Antibody variants against a stress-response A/B barrel protein

The target was a stress-response A/B barrel domain-containing protein: MTLRHVVSWKLNGETREERDEQAARAIAAIEPLRESVPTVRALDVRRNELFDGDNFDVTLIADFDDAEGLAVYAGHSEHLPVVALMKQITAARAASDFTV

The starting binder was an antibody Fv, its heavy (HC) and light (LC) chains each numbered sequentially: VH: EVQLVQSGAEVKKPGSSVKVSCKASGYGFSLYIFSWVRQAPGQGLEWMGEIRLLVDFIYYAQKFQGRVTITADESTSTAYMELSSLRSEDTAVYYCARLSRRSYTYFKYWGQGTLVTVSS VL: NFMLTQPHSVSESPGKTVTISCTRSSGKVKYYNVQWYQQRPGSAPTTVIYRNKDRASGVPDRFSGSIDSSSNSASLTISGLKTEDEADYYCQSSALGVPLRVFGGGTKLTVL

Folding the sequences together gives this model.
Amino acid sequence: MTLRHVVSWKLNGETREERDEQAARAIAAIEPLRESVPTVRALDVRRNELFDGDNFDVTLIADFDDAEGLAVYAGHSEHLPVVALMKQITAARAASDFTV
Amino acid sequence: EVQLVQSGAEVKKPGSSVKVSCKASGYGFSLYIFSWVRQAPGQGLEWMGEIRLLVDFIYYAQKFQGRVTITADESTSTAYMELSSLRSEDTAVYYCARLSRRSYTYFKYWGQGTLVTVSS
Amino acid sequence: NFMLTQPHSVSESPGKTVTISCTRSSGKVKYYNVQWYQQRPGSAPTTVIYRNKDRASGVPDRFSGSIDSSSNSASLTISGLKTEDEADYYCQSSALGVPLRVFGGGTKLTVL
């Protein structure tokens, strides 16, 4: 059984250029979590490519074995600085967790 | 090749402060995480704190909270650690270390160390 | 938070195998990567193992790492011991809930 964690962020930069820089920074900060948090089974983080301004800017898809694995990730020492960054650079966040 | 070159040895009196520098070679300084680790004579490694430049994040081990300040200067590619209110127990070799970029799990590069001696 | 406990010293003869343990006091060892560092006298540490079992570049395959959930510990195993392996060895791991890194107390390896 796989628990899929999906998070999308709307970035708070005022121009497309600023949001592109924020997105690159977010992706660079998030991608290492694939290897640094042992409960992560898969992790993919992508920049939105269509309908800029309407769609959210960055989406994370990460897979865990179960809710315990997700809880370890959420509180992991390597994840906390990334949470701090995302709070600084986002205007909105949406999350969904479901089994696949 | 990445090198971390630290400032030279210092002798300090109790109650003073010391600021150790760590100059990093190579580009991409703002993408790195720099930790400070000390080792008293004959003792083990002790993590003091780190600065994560990409995410503008600094954390200090509780033992050093209030006495340590970690900073960085991107224009000179230099990280700094300042320890105040020095005591004889602070006599140690102070290392800067850079985490691996790929996973941020281990200290891939270490400076040569800076001996700080605190004596009256 | 948590501690990593290592034996103070271990010794073994050249050509033999030694295992250095690293026991985590709280939180499950399987949820936090364990790293191993080697420090020769007068030198800065260098990485031997990261993410429990991955060897750093240039580290020979006679160095291996493992974890054991039942004892909540990690181990560094060095086979075919050479006199140049004589050093201090430190395990290191991370915390839950705070961005803290912790070293074990260190193990002096003597090769007799």
């Amino acid at each position: 059984m796989t628990l899929r964690h999906v998070v999308s962020w709307k970035l708070n930069g005022e121009t497309r250029e600023e949001r592109d820089e924020q997105a690159a920074r977010a992706i660079a900060a998030i991608e290492p979590l694939r290897e640094s948090v042992p409960t992560v089974r898969a992790l993919d983080v992508r920049r939105n490519e269509l309908f800029d301004g309407d769609n959210f800017d960055v989406t994370l898809i990460a897979d865990f074995d179960d809710a315990e694995g997700l809880a370890v990730y959420a509180g992991h020492s390597e994840h906390l600085p990334v949470v701090a960054l995302m709070k600084q650079i986002t205007a909105a966040r949406a999350a969904s967790d479901f089994t696949v | 090749e990445v090198q971390l070159v630290q400032s030279g040895a210092e002798v300090k009196k109790p109650g003073s402060s010391v600021k150790v520098s760590c100059k990093a070679s190579g580009y991409g300084f703002s993408l790195y995480i720099f930790s400070w680790v000390r080792q008293a004579p004959g003792q083990g490694l002790e993590w003091m704190g780190e600065i994560r430049l990409l995410v503008d994040f600094i954390y200090y081990a509780q033992k050093f909270q209030g006495r340590v300040t970690i900073t960085a200067d991107e224009s000179t590619s230099t990280a700094y650690m300042e320890l105040s209110s020095l005591r004889s127990e602070d006599t140690a070799v102070y290392y800067c270390a850079r985490l691996s970029r790929r996973s941020y799990t281990y200290f891939k590069y270490w400076g040569q160390g800076t001996l700080v001696t605190v004596s009256s | 938070n948590f501690m990593l406990t290592q034996p103070h010293s271990v010794s073994e003869s050249p050509g033999k195998t030694v295992t250095i343990s690293c026991t985590r006091s709280s939180g499950k060892v399987k949820y936090y990567n364990v790293q191993w560092y080697q420090q020769r006298p007068g030198s800065a540490p260098t990485t031997v193992i990261y993410r429990n079992k991955d060897r750093a570049s240039g580290v020979p395959d006679r160095f291996s790492g493992s974890i054991d959930s039942s004892s909540n510990s990690a181990s560094l195993t060095i086979s075919g011991l050479k006199t140049e392996d004589e050093a201090d060895y430190y395990c290191q791991s991370s915390a839950l809930g705070v961005p803290l890194r912790v070293f074990g107390g260190g193990t002096k390896l003597t090769v007799l």

All structures and binding outcomes here were computed rather than measured.

In the first trial, HC L54W made for a worse predicted binder. The leucine, in CDR-H2, had rested against target residues R25, A28 and A29. Tryptophan kept the backbone hydrogen bond to R25 but packed only on A28, suggesting that its broad ring fitted this helix less well than a compact, branched side chain.

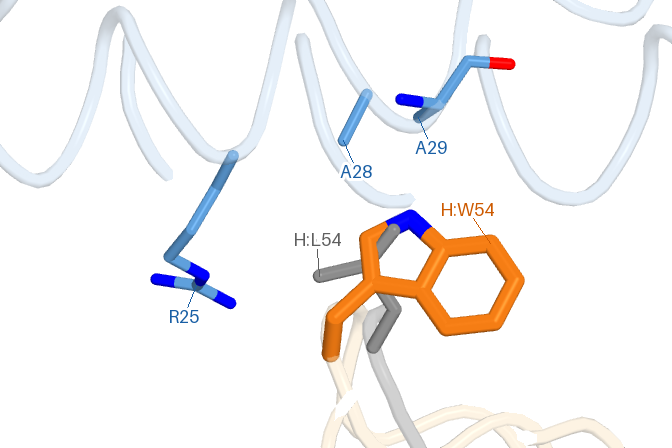
HC L54W beside target R25, A28 and A29, with the old side chain gray, the new one orange and target residues blue. Here and below, any dashes link polar atoms that lie close in one sampled model; the text goes by what most predictions agree on, which may be fewer bonds.

Predicted affinity following LC N33Y turned out higher. In CDR-L1, asparagine had hydrogen-bonded to the target backbone at E35 and S36 and touched P38. Tyrosine gave up those bonds and lay against S36 and P38. Covering that surface with a ring apparently outweighed both the lost bonds and the loss of some CDR-L3 contacts with target G75 and S77. This variant became the parent, the design on which further substitutions were made.

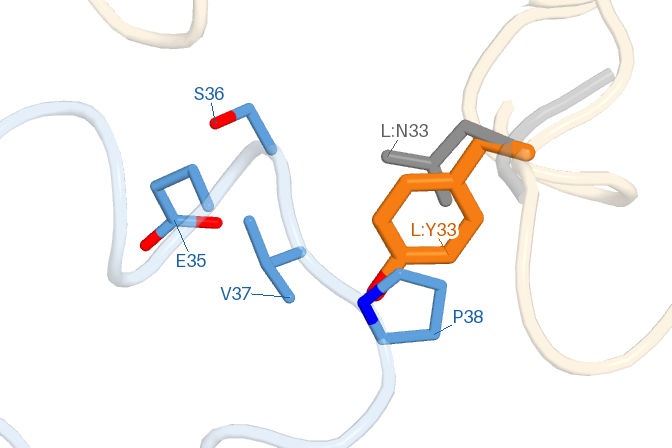
LC N33Y with target E35, S36, V37 and P38.

With HC F57T, the binder ranked below the parent in predicted binding. The CDR-H2 phenylalanine had covered target P81 and A84, whereas threonine made no lasting contact. HC Y59 picked up P81, but this nonpolar stretch of helix probably needed the larger side chain at HC position 57.

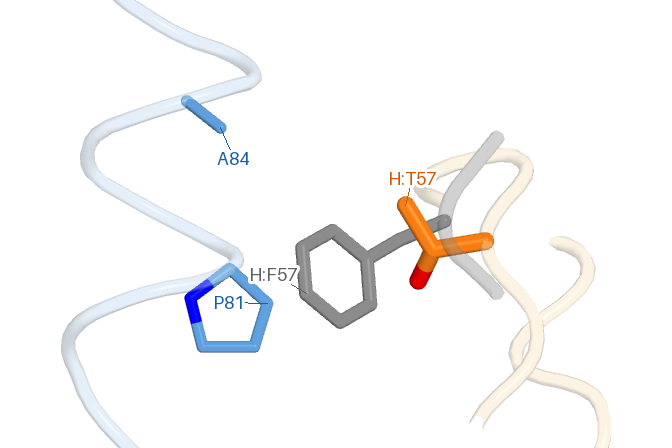
HC F57T with target P81 and A84.

The modelled interface after HC Y104P was plausibly more stable. The CDR-H3 tyrosine had packed on target P32, and proline reached both P32 and S36. Proline also restricts the backbone, which may have steadied the loop against the helix. The substitution was carried forward.

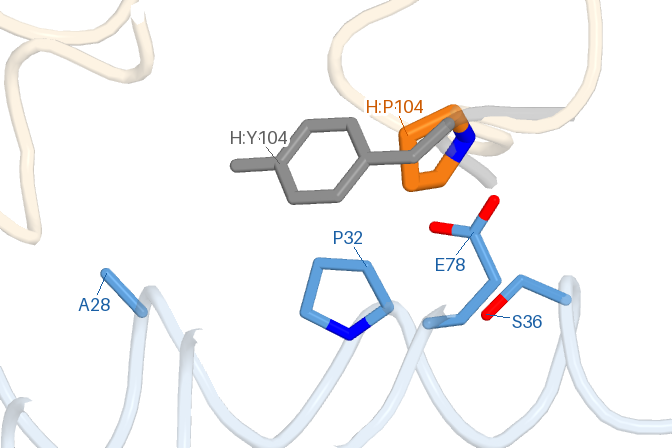
HC Y104P with target A28, P32, S36 and E78.

The variant LC L96A/P99N brought a predicted gain in affinity and became the parent. Neither CDR-L3 position did more than graze the target, before or after. Elsewhere, HC V55 gained packing on target A29, HC F57 reached L80, and HC Y59 hydrogen-bonded to the S77 backbone, while HC R52 let go of P81 and HC L54 of R25. The benefit may have come from a shift in how the antibody sat, and neither substitution could be credited alone.

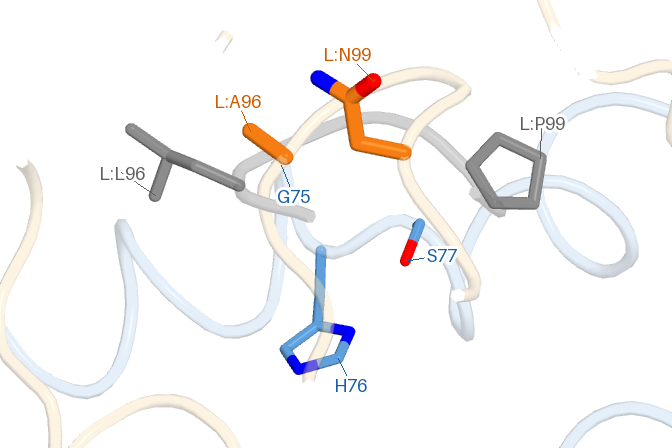
LC L96A/P99N with target G75, H76 and S77, the old binder superimposed on the new pose.

Under HC F57Y/LC Y33V, predicted affinity went down sharply. HC Y57 held target P81 and A84 but lost L80, and LC V33 held P38 but lost S36 and V37. A hydroxyl may have suited the first, nonpolar patch poorly, and valine was probably too short to span the second. Either could have caused most of the drop.

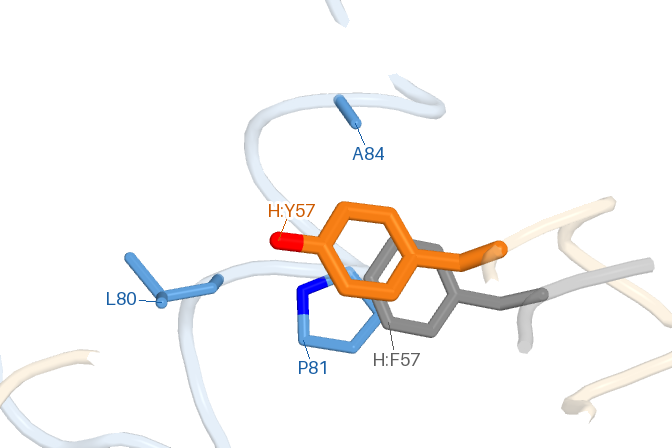
HC F57Y with target L80, P81 and A84.

HC R52W made for an essentially unchanged binder in the predictions, so the parent stayed. The CDR-H2 arginine had formed a salt bridge with target E78, while tryptophan packed on E78 and P81. HC L54 also recovered its contacts with target R25, though some packing elsewhere disappeared. Exchanging a charge pair for ring packing seemed a roughly even trade.

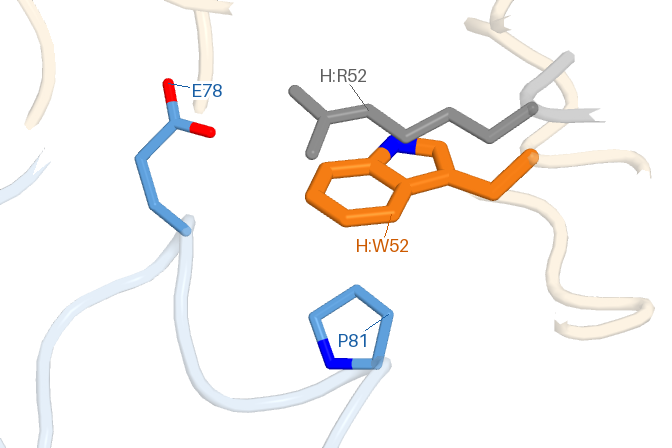
HC R52W with target E78 and P81.

Computed affinity following LC Y33N/N52Y turned out about the same, and the pair was not kept. LC N33 regained its hydrogen bonds to the backbone of target E35 and S36, at the cost of packing on S36 and V37. In CDR-L2, LC Y52 reached target P38 from a position that had made no steady contact. Since asparagine at LC position 33 had earlier fared worse than tyrosine, the new ring may have compensated for the one removed.

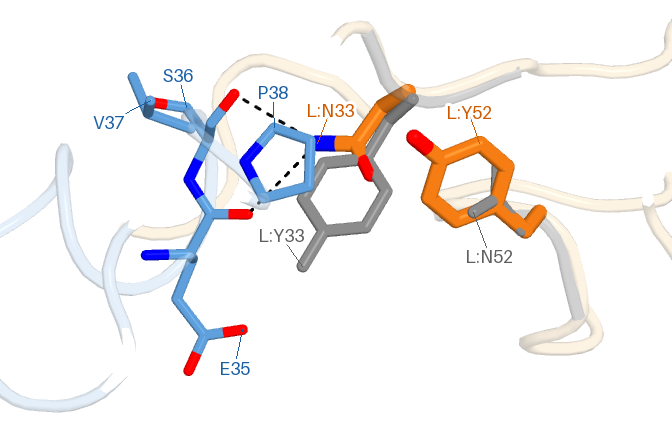
LC Y33N/N52Y with target E35, S36, V37 and P38.

With HC R101F/LC Y33W/LC L100F, the binder was predicted to rank far below the parent. HC position 101 only brushed the target with either residue. LC W33 gained a hydrogen bond to the backbone of target E35 but lost V37, and LC R51 lost its own bond to that backbone. LC F100 kept target S77 but lost E78. The bulky rings may have disturbed neighbouring contacts, though their effects could not be separated.

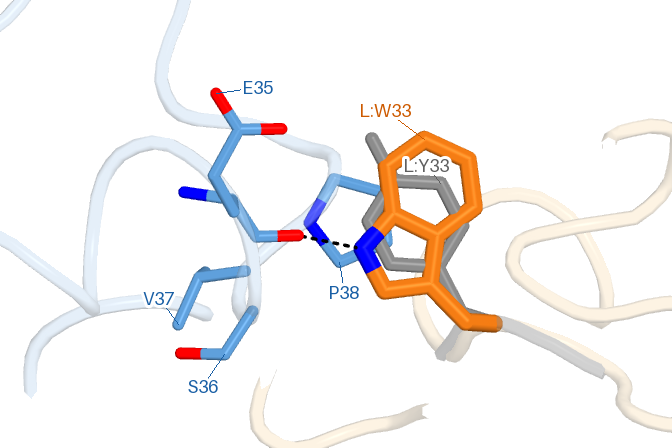
LC Y33W with target E35, S36, V37 and P38.

After LC Y32T, the modelled interface was plausibly less stable. This CDR-L1 tyrosine had packed against target V72 and H76, while threonine merely skimmed P38 and H76. The shorter side chain probably could not fill the space left by the ring.

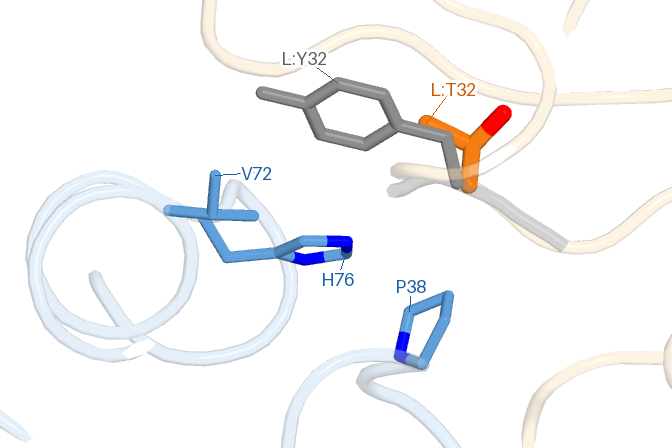
LC Y32T with target P38, V72 and H76.

The variant HC V55Y gave a large predicted loss of affinity. Valine in CDR-H2 had sat against target A28 and A29. Tyrosine hydrogen-bonded to the A29 backbone and packed on A29, P81 and V82, which looked favorable locally. However, HC F57 and HC Y59 both lost target L80, and HC P104 lost E78. The ring may have displaced its neighbours, but with other contacts gained too, the size of the drop remained unexplained.

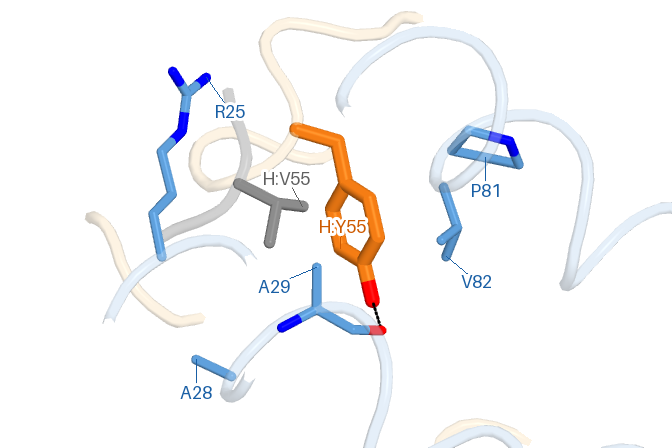
HC V55Y with target R25, A28, A29, P81 and V82.

Under HC R52K/P104L, expected affinity fell steeply. Lysine preserved the salt bridge with target E78 and added packing on P81. Leucine made only glancing contact with target P32 and S36, where proline had packed on both and on E78. That pointed to the missing proline as the likelier cause, although neither substitution was tested alone.

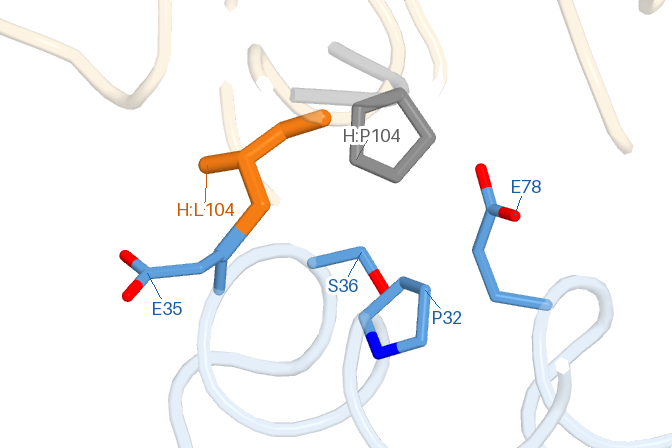
HC P104L with target P32, E35, S36 and E78.

Against the target, LC Y32V made for a worse predicted binder. Like threonine, valine gave up the tyrosine's packing on target V72 and H76 and scarcely reached P38 or H76. A polar and a nonpolar replacement of similar size had now fared alike, suggesting that the ring's reach mattered here.

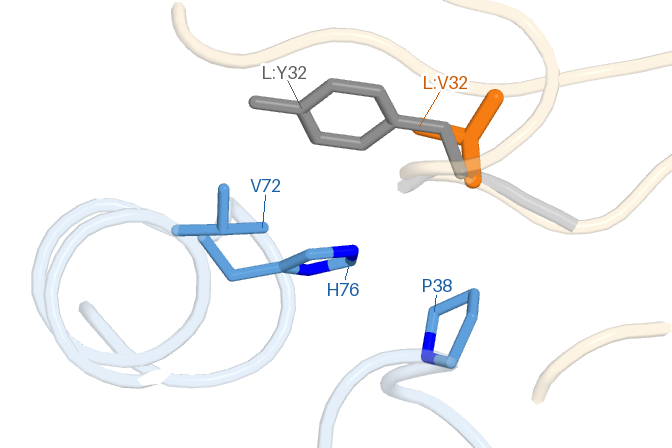
LC Y32V with target P38, V72 and H76.

Predicted affinity following HC R52W/HC K108E/LC L100A came out higher, and this variant became the parent. HC W52 again replaced the salt bridge to target E78 with packing on E78 and P81. HC position 108, in CDR-H3, had no steady target contact with either charge. In CDR-L3, LC L100 had packed on target S77 and E78, while alanine just grazed S77. Because HC R52W alone had been neutral, the gain apparently needed at least one of its companions. Alanine might have made room for the tryptophan, but the contacts did not settle this.

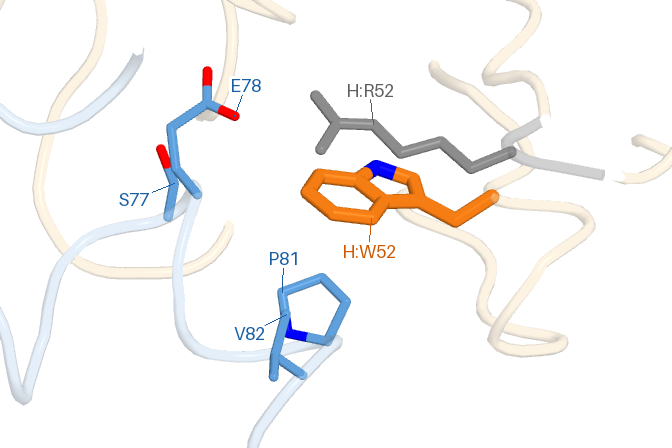
HC R52W with target S77, E78, P81 and V82.

With HC R102K, the binder ranked alongside the parent in predicted binding, and the arginine was retained. Both residues formed a salt bridge from CDR-H3 to target E35, and lysine also packed against it. Either positive side chain seemed to serve.

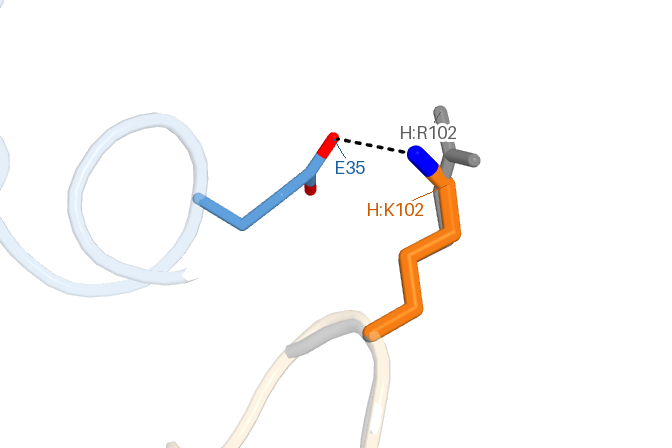
HC R102K with target E35.

The computed interface after HC S103G/LC Y31F/LC G97D was plausibly less stable. Glycine in CDR-H3 gave up the serine's packing on target E35. LC F31 still covered target T39, E68 and V72 and gained a backbone hydrogen bond to H76, but without a hydroxyl it lost the bond to E68. LC D97 lost the glycine's backbone hydrogen bond with target G75, perhaps because aspartate allows fewer backbone shapes. HC R101 also released target A28, and HC P104 released P32. Any of these losses could have contributed.

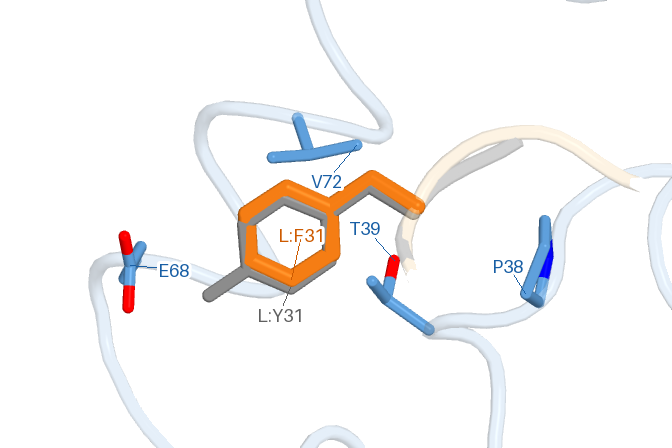
LC Y31F with target P38, T39, E68 and V72.

The best design overall carried HC R52W/Y104P/K108E and LC N33Y/L96A/P99N/L100A. It had a confidently modelled interface and was predicted to bind far better than the start: VH: EVQLVQSGAEVKKPGSSVKVSCKASGYGFSLYIFSWVRQAPGQGLEWMGEIWLLVDFIYYAQKFQGRVTITADESTSTAYMELSSLRSEDTAVYYCARLSRRSPTYFEYWGQGTLVTVSS VL: NFMLTQPHSVSESPGKTVTISCTRSSGKVKYYYVQWYQQRPGSAPTTVIYRNKDRASGVPDRFSGSIDSSSNSASLTISGLKTEDEADYYCQSSAAGVNARVFGGGTKLTVL

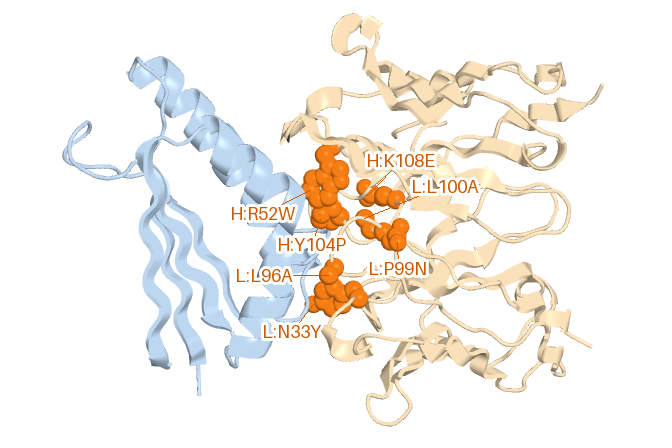
The whole final complex, with the target pale blue, the binder pale orange and side chains that differ from the start as orange spheres.

On the heavy chain, the predictions favored nonpolar side chains of closely matched size against the target's helices. That meant compact HC L54 on target R25, A28 and A29, small HC V55 by P81 and L85, and the HC F57 ring on P81 and A84. HC position 52 could meet target E78 with arginine or tryptophan. In CDR-H3, they favored proline at 104 against target P32 and S36, and accepted either arginine or lysine at 102 opposite E35.

On the light chain, the favored design placed tyrosines at 31, 32 and 33 across target S36 to T39, E68, V72 and H76. It also paired LC K28, LC R51 and LC R101 with target E68, E35 and E78, respectively, though those binder positions were never varied. The predictions argued against large rings at HC 54 or 55 and short side chains at HC 57 or LC 32. Less certainly, because these came only in combination, they also argued against replacing HC P104 or LC G97, or removing the hydroxyl of LC Y31.